# A nanobody against AmmeMemoRadiSam system protein A

The nanobody covered a mixed surface on this bacterial protein: hydrophobic strands, a loop carrying proline and arginine, and helices bearing charged side chains.

Target sequence: MKTFSVSEATGRQLIALARETVTALVKGLPPPEPGSDNPELELAAGAFVTLKRKGRLRGCIGNFEATVPIGRMVRDMAEAAAFEDPRFPQVSEPELAGLHFEISILSPRFPITPDEVVVGTHGLYITRGVRRGVLLPQVPLEWGWDRLTYLDELCLKAGLPEGSWQLADTKLEAFTAQVIEE

Starting nanobody: QVQLVESGGGLVQAGGSLRLSCTASGRTSFIDVVAWFRQAPGKERDRVSAITIKDGRTWYHDSVKGRFTISRDNAKNTVYLQMNSLKPEDTAVYYCAAYDDFGGGMRLSAAYWGQGTQVTVSS

This is the structural model for those sequences.
Amino acid sequence: MKTFSVSEATGRQLIALARETVTALVKGLPPPEPGSDNPELELAAGAFVTLKRKGRLRGCIGNFEATVPIGRMVRDMAEAAAFEDPRFPQVSEPELAGLHFEISILSPRFPITPDEVVVGTHGLYITRGVRRGVLLPQVPLEWGWDRLTYLDELCLKAGLPEGSWQLADTKLEAFTAQVIEE
Amino acid sequence: QVQLVESGGGLVQAGGSLRLSCTASGRTSFIDVVAWFRQAPGKERDRVSAITIKDGRTWYHDSVKGRFTISRDNAKNTVYLQMNSLKPEDTAVYYCAAYDDFGGGMRLSAAYWGQGTQVTVSS
């Protein structure tokens, strides 16, 4: 399967955009527009923006669907991670200096068989009828799940019985994530 | 699948109190945050308060700070919203919502919603 990624330069541009967005909004100013001269920013992709402070999670909001260009996605998710994450208070101006940004850019989904799933590499989507579930690639590592456990837990996430990933009318897709750190 | 059921709504005079409950059933192990939302007629739905299930950290909208208290009882899979010093502008349908964990990340939109419970505050 073809790996989806942006260049290192685009990654730095996205990190700068996320930081500038949060900085502007904390100060009551309009957020910046994404640059218009970089064709990689026009690619539609899902993304998560992660904020860390003192080595700890400070906010992390994202969208799995590639509904808008990545520049707009990152700006919007940076705002959400800083001000709309229900787990944390809104980011304040004194926090800005100690804030660290991370962006996860999601590949397009691609069909995968259960045997091809690699724990720690593949995020997974499962669909059966109207039921759907999704897990990020790091989830099975964090819980210590092997591949079969990961597939069963994905079913449970979707509201499906364990083992449903074996059924003919179940669609299993994977995606990967490019992690960009500040 | 997770189901959320609210209770405790009703009619109360201004200055009074109500306690809302939100009980979760089903596969709750991935629920990271429970939040209360409210929607008055003709208004957008607003987040009122939230609590993290594992460590009990809380968030409050400025309009309710000091009057509302969110709490949890993990043994009962229940989150409460204690609403004190109620004002007519608190009149709304109150919804319980739950957010999933995706490896420390979260969608902005909640994954599960209750049916809502009416709170009416008379002057």
């Amino acid at each position: 399967m073809k790996t989806f990624s942006v260049s290192e330069a685009t990654g730095r541009q996205l990190i700068a955009l996320a930081r500038e967005t949060v900085t502007a909004l904390v100060k009551g100013l309009p957020p910046p527009e994404p640059g218009s001269d970089n064709p990689e920013l026009e690619l539609a992709a899902g993304a998560f923006v992660t904020l860390k402070r003192k080595g700890r999670l400070r906010g992390c909001i994202g969208n799995f669907e590639a509904t808008v260009p990545i520049g707009r996605m990152v700006r919007d998710m940076a705002e959400a991670a800083a001000f709309e994450d229900p787990r944390f208070p809104q980011v304040s101006e004194p926090e800005l200096a100690g804030l660290h940004f991370e962006i996860s850019i999601l590949s397009p989904r691609f069909p995968i068989t259960p045997d091809e799933v690699v724990v720690g590499t593949h995020g997974l989507y499962i669909t059966r009828g109207v039921r759907r579930g999704v897990l990020l690639p790091q989830v099975p590592l964090e819980w210590g799940w092997d591949r079969l456990t990961y597939l069963d837990e994905l079913c449970l996430k979707a509201g499906l019985p364990e083992g449903s990933w074996q059924l003919a009318d179940t669609k299993l897709e994977a995606f990967t994530a490019q992690v960009i750190e500040e | 699948q997770v189901q959320l059921v609210e209770s405790g709504g009703g009619l109360v005079q201004a200055g009074g109190s109500l306690r809302l409950s939100c009980t979760a059933s089903g596969r709750t192990s991935f629920i990271d945050v429970v939040a209360w939302f409210r929607q008055a007629p003709g208004k957008e739905r607003d987040r009122v308060s939230a609590i993290t299930i594992k460590d009990g950290r809380t968030w409050y909208h400025d309009s309710v700070k000091g009057r509302f208290t969110i709490s949890r009882d993990n043994a009962k899979n229940t989150v409460y919203l204690q609403m004190n010093s109620l004002k007519p502008e608190d009149t709304a349908v109150y919804y319980c919502a739950a957010y999933d964990d995706f490896g420390g990340g979260m969608r902005l939109s909640a994954a599960y919603w209750g049916q809502g419970t009416q709170v009416t505050v008379s002057s």

Residues are numbered sequentially along each chain, with no antibody numbering scheme. All structures and outcomes here came from computational prediction, and none was measured. Every swap was made in the nanobody, on the running best, which was initially the starting design.

## 1. L108→V

L108 in CDR3 packed against the target's E84. With valine, the design was predicted to bind worse. No reliable pose emerged, but the shorter, branched side chain may have lacked the necessary reach.

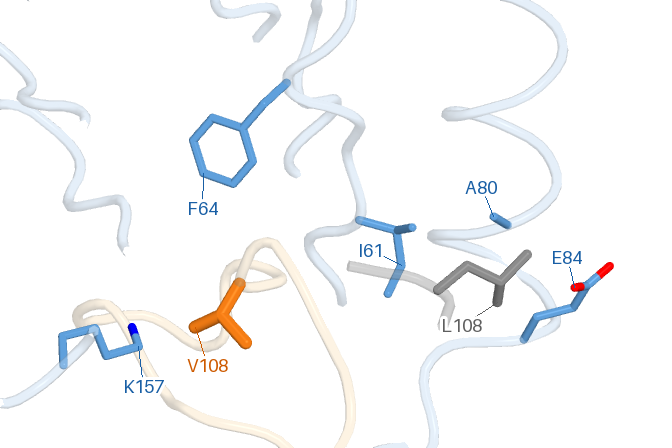
L108→V overlaid on the earlier pose near target I61, A80 and E84, with the old side chain gray, the new one orange and target residues blue. These views use one predicted model apiece and draw its polar contacts as dashes; some don't hold up in repeat predictions, and the text doesn't count them.

## 2. G103→I

The backbone of G103 in CDR3 hydrogen-bonded to target Q138. Isoleucine made the modelled interface deteriorate and left the pose uncertain. The loop may need glycine's small size or backbone freedom here.

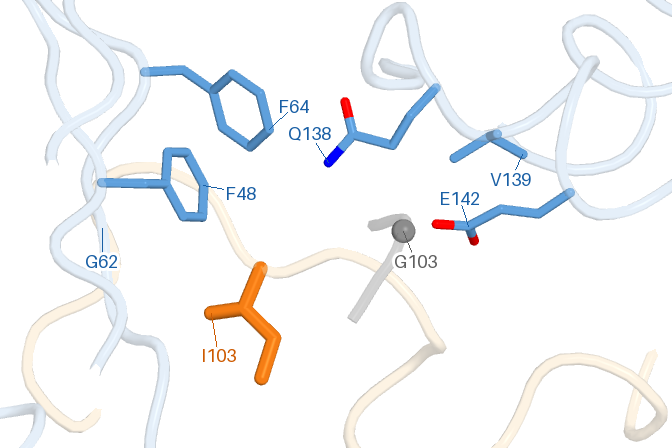
G103→I overlaid on the earlier pose, with target F48, Q138 and V139.

## 3. R57→N

R57 in CDR2 hydrogen-bonded to the backbone of target R87 and lay against F88. The asparagine variant scored below the running best. Its placement was unreliable, though asparagine was plausibly too short to make both contacts.

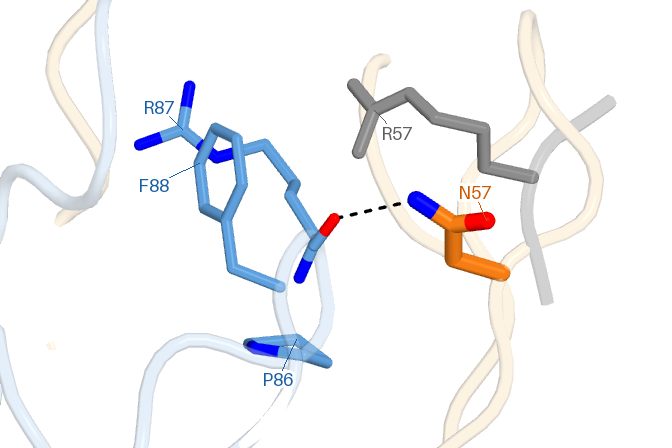
R57→N beside target P86, R87 and F88.

## 4. Y99→I

Y99 in CDR3 rested on target P86. Isoleucine was computed to be unfavorable, and gave no dependable pose. Aromatic rings stack well on proline, which a branched aliphatic group may not have imitated.

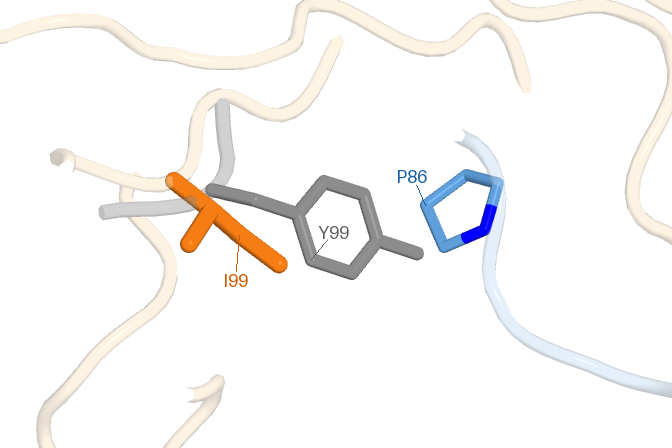
Y99→I overlaid on the earlier pose, with target P86.

## 5. F102→Y and L108→R

In CDR3, F102 packed among target F64, V134, L136 and K157, while L108 touched E84. Together, the swaps greatly improved the modelled interface, and this variant became the running best.

Y102 kept the same partners. R108 packed on target I61 and A80 and formed a salt bridge with E84, while the nanobody's M106 lost contact with I61. Arginine's long stem and charged tip seem suited to a hydrophobic patch edged by acid, but neither swap was tried alone, so the credit cannot be divided.

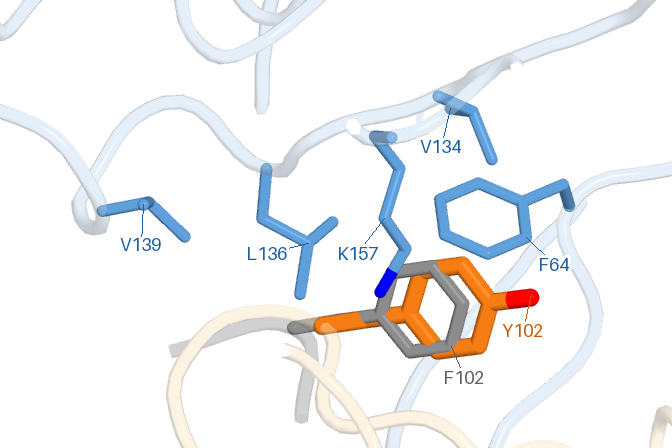
F102→Y among target F64, V134, L136 and K157.

## 6. F30→D and G104→V

F30 in CDR1 lay against target W145 and K157, and the backbone of G104 in CDR3 hydrogen-bonded to target R87. The double variant was predicted to bind far worse, with no trustworthy pose. Lost aromatic packing, a crowded CDR3 backbone, or both could have been responsible.

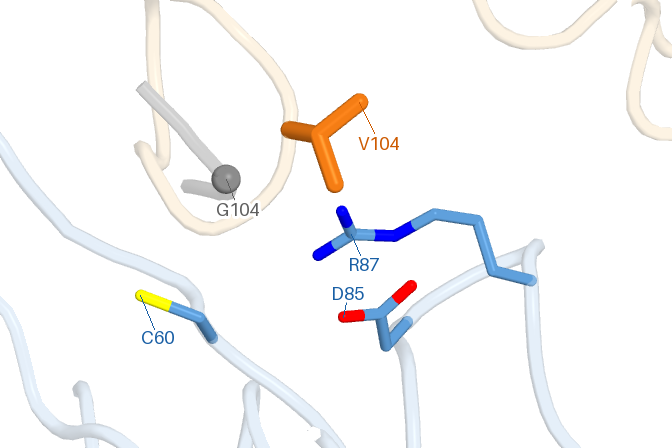
G104→V overlaid on the earlier pose, with target C60, D85 and R87.

## 7. G103→M

Methionine replaced the CDR3 glycine whose backbone bonded to target Q138. The modelled interface deteriorated sharply. M103 packed on target F48 and L136, but the Q138 bond disappeared, as did the nanobody's D32 salt bridge to target R87 and its D100 packing on target K157. As with isoleucine, added bulk probably disturbed the loop's fit.

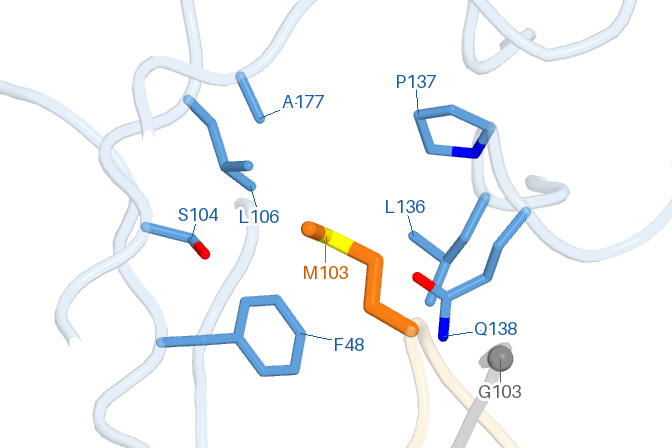
G103→M near target F48, L136 and Q138.

## 8. R107→Y

R107 in CDR3 packed on target F64. Tyrosine scored far below the running best. It retained F64 and also touched target N63, so the contacts do not explain the loss.

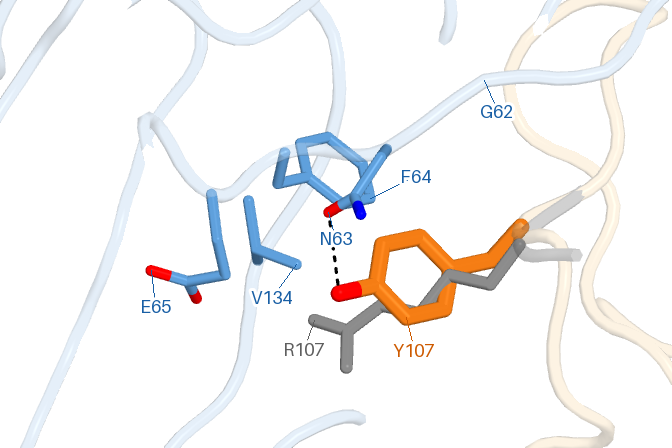
R107→Y beside target N63, F64 and E65.

## 9. R27→N

In the running best, R27 of CDR1 leaned on target L156. Asparagine was computed to be strongly unfavorable. It kept that packing and added a hydrogen bond to the L156 backbone, while the nanobody's Y102 lost contact with target K157. Arginine's length and charge may have mattered, since it had formed a salt bridge with target E153 in the starting design.

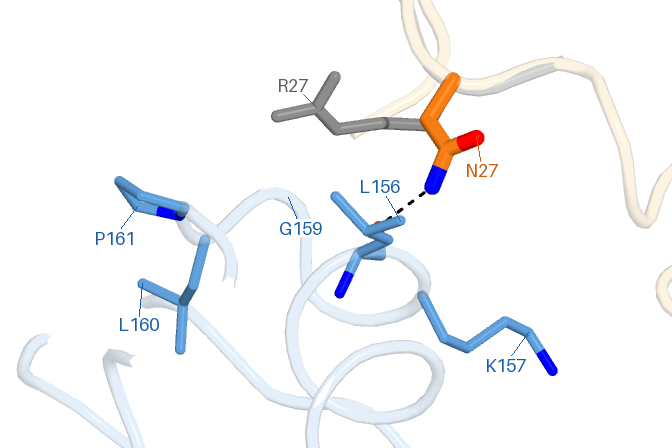
R27→N beside target L156, K157 and G159.

## 10. R107→S

Serine took the place of the CDR3 arginine lying on target F64. Predicted binding became much worse. S107 only grazed target I61 and G62. Since tyrosine had kept F64 and also fared badly, arginine probably offered more than packing, perhaps charge or flexibility.

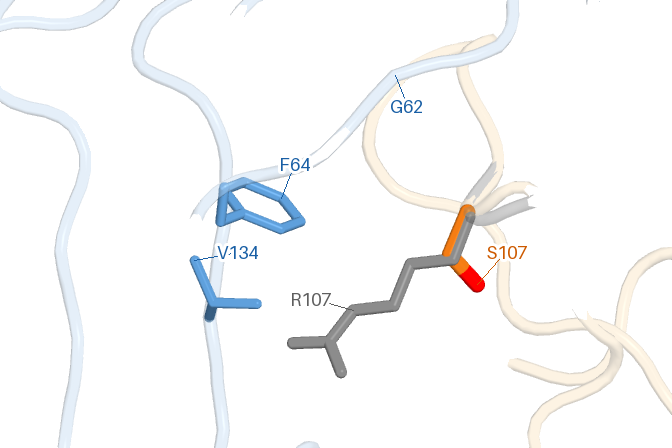
R107→S near target G62, F64 and V134.

## 11. V33→I

V33 in CDR1 sat against target P86 and R87. Isoleucine scored well below the running best and could not be placed reliably. That a single added methylene cost so much suggests a tight fit against this loop.

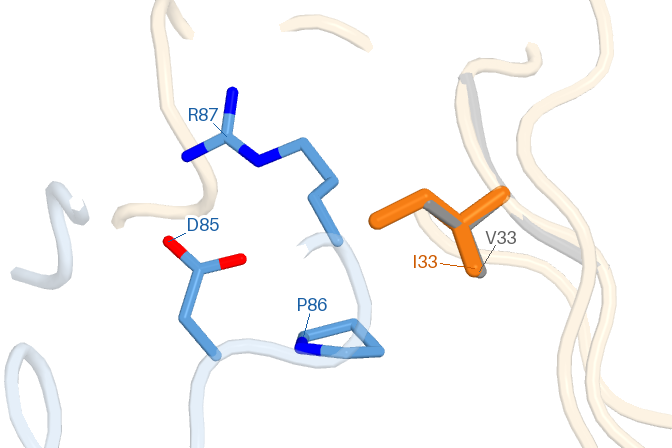
V33→I overlaid on the earlier pose, with target D85, P86 and R87.

## 12. R108→Y

R108 in CDR3 packed on target I61 and A80 and paired with E84. With tyrosine, the modelled interface deteriorated greatly.

Y108 touched target I61, M77 and A80 and made a backbone hydrogen bond with G62, but the salt bridge was gone and the pose shifted. The nanobody lost its polar links from D32 and R57 to target R87, and from G103 to target Q138. The charge pair may have helped hold the orientation.

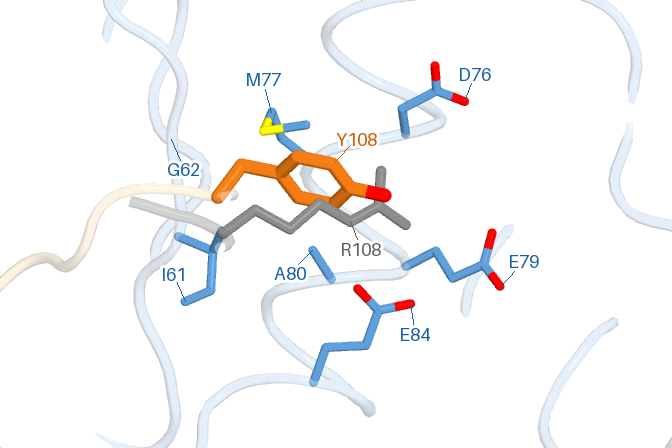
R108→Y among target I61, M77, A80 and E84.

## 13. V33→I and K54→E

V33 in CDR1 packed on target P86 and R87, whereas K54 in CDR2 had no consistent partner. The pair was computed to be highly unfavorable, and the pose was unresolved. V33→I alone had done the same, so little could be learned about K54→E.

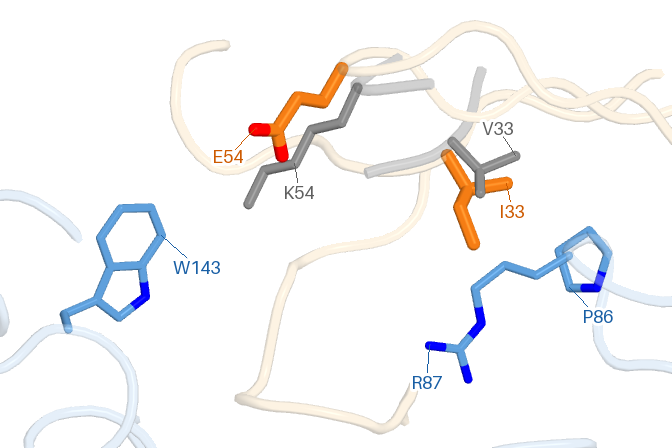
V33→I and K54→E, with target P86, R87 and W143.

## 14. A110→P

A110 in CDR3 made no stable contact with the target. The proline variant was predicted to bind better and became the running best. P110 had no stable contact either, so any benefit was presumably indirect: proline restricts the backbone and may have steadied CDR3.

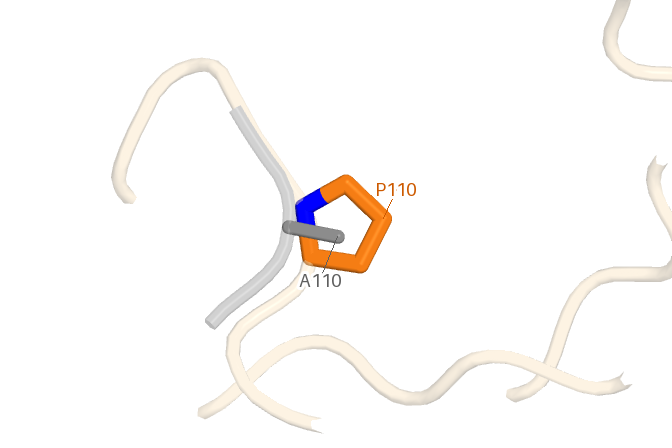
A110→P, with no target residue close enough to be drawn.

## 15. R108→Y with P110 present

R108 in CDR3 now packed on target I61, A80 and E84 and formed salt bridges with E79 and E84. Tyrosine again scored far below the running best.

Y108 made the same contacts as in variant 12. The nanobody's A50 and W59 gained packing on target P86, and its M106 on target I61. However, it lost the links from D32 to target R87, Y99 to target P86 and G103 to target Q138. Extra packing apparently could not replace these and arginine's salt bridges.

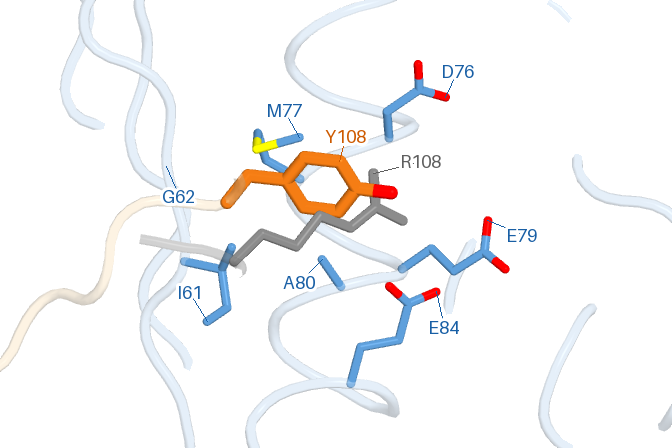
R108→Y with target I61, M77, E79, A80 and E84.

## 16. M106→L

M106 in CDR3 made backbone-to-backbone hydrogen bonds with target C60 and G62 and packed on P86 and R87. Leucine improved the modelled interface and was carried forward. The contacts were unchanged and do not explain the gain, although a less flexible hydrophobic side chain may pay less entropy to settle there.

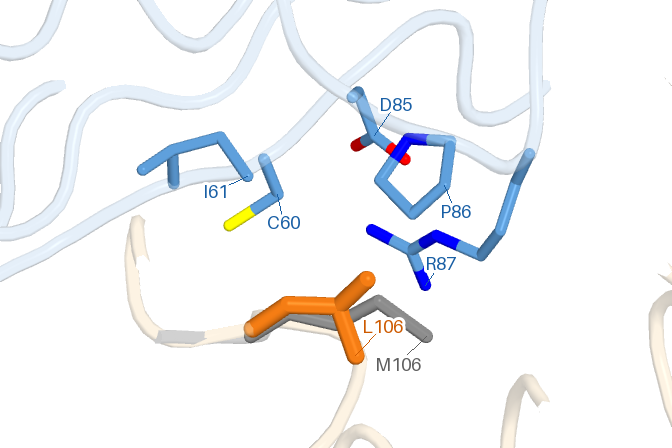
M106→L among target C60, I61, P86 and R87.

## 17. A50→Y and Y102→I

A50 in CDR2 just brushed target P86, and Y102 in CDR3 packed on target F48, F64, V134 and L136. This variant was predicted to bind much worse, and no credible pose was found. Tyrosine may have crowded P86, or isoleucine may have covered the hydrophobic patch poorly; the effects were not separated.

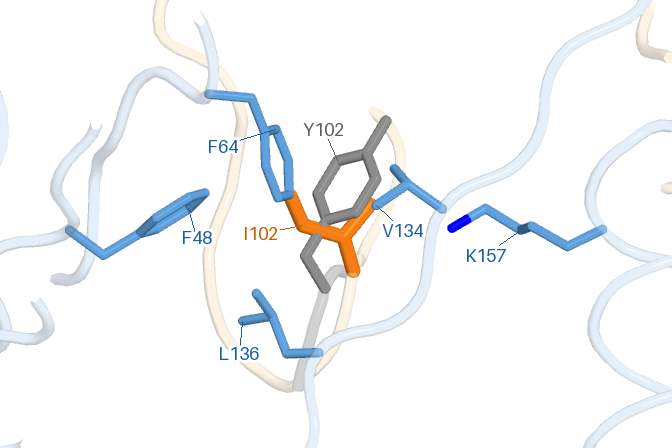
Y102→I near target F48, F64, V134 and L136.

## 18. R108→N

Asparagine replaced the CDR3 arginine that packed on target I61 and A80 and paired with E84. The swap was computed to be very unfavorable. N108 touched target M77 and made a backbone hydrogen bond with G62, but lost arginine's partners. Like valine and tyrosine, it lacked the combination of reach and positive charge that this site seems to prefer.

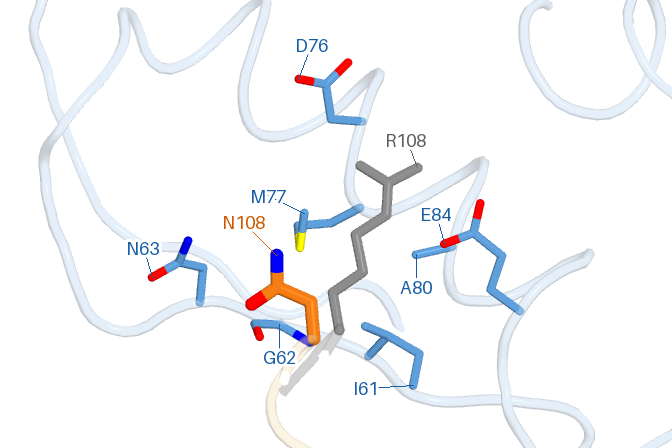
R108→N near target G62, M77, A80 and E84.

## The best design

Variant 16 was the best overall, carrying F102→Y, M106→L, L108→R and A110→P. It scored far above the start, with a confidently predicted interface.

Final nanobody: QVQLVESGGGLVQAGGSLRLSCTASGRTSFIDVVAWFRQAPGKERDRVSAITIKDGRTWYHDSVKGRFTISRDNAKNTVYLQMNSLKPEDTAVYYCAAYDDYGGGLRRSPAYWGQGTQVTVSS

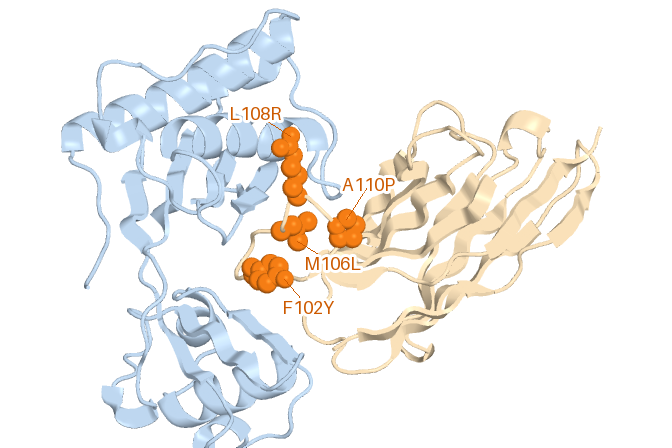
The whole final complex, with the target pale blue, the nanobody pale orange and the side chains that differ from the start as orange spheres.

## What this target wants

The predictions favor a close fit around the target's P86–R87 loop. The nanobody supplied it through compact V33, aromatic Y99 and aliphatic L106, with D32 forming a salt bridge and long R57 reaching the backbone.

They also favor a CDR3 backbone free to hydrogen-bond: glycines at 103 and 104 met target Q138 and R87, and L106 met target C60 and G62. Proline at nanobody position 110 helped without a steady contact.

Aromatic side chains covered the hydrophobic patches, with Y102 on target F48, F64, V134 and L136, and F30 on target L135, W145 and K157. Like G104, both positions were changed only in paired swaps, so their individual requirements are less certain. Arginine was preferred at nanobody position 108 for target I61, A80 and E84, at 27 for target E153 and L156, and at 107 beside target F64. The nanobody's D100 paired with target K157 throughout the start and final models, but was never varied.

The predictions argue against bulk at nanobody positions 33 and 103, against replacing these arginines with neutral residues, and against accepting a new local contact at the cost of established polar links.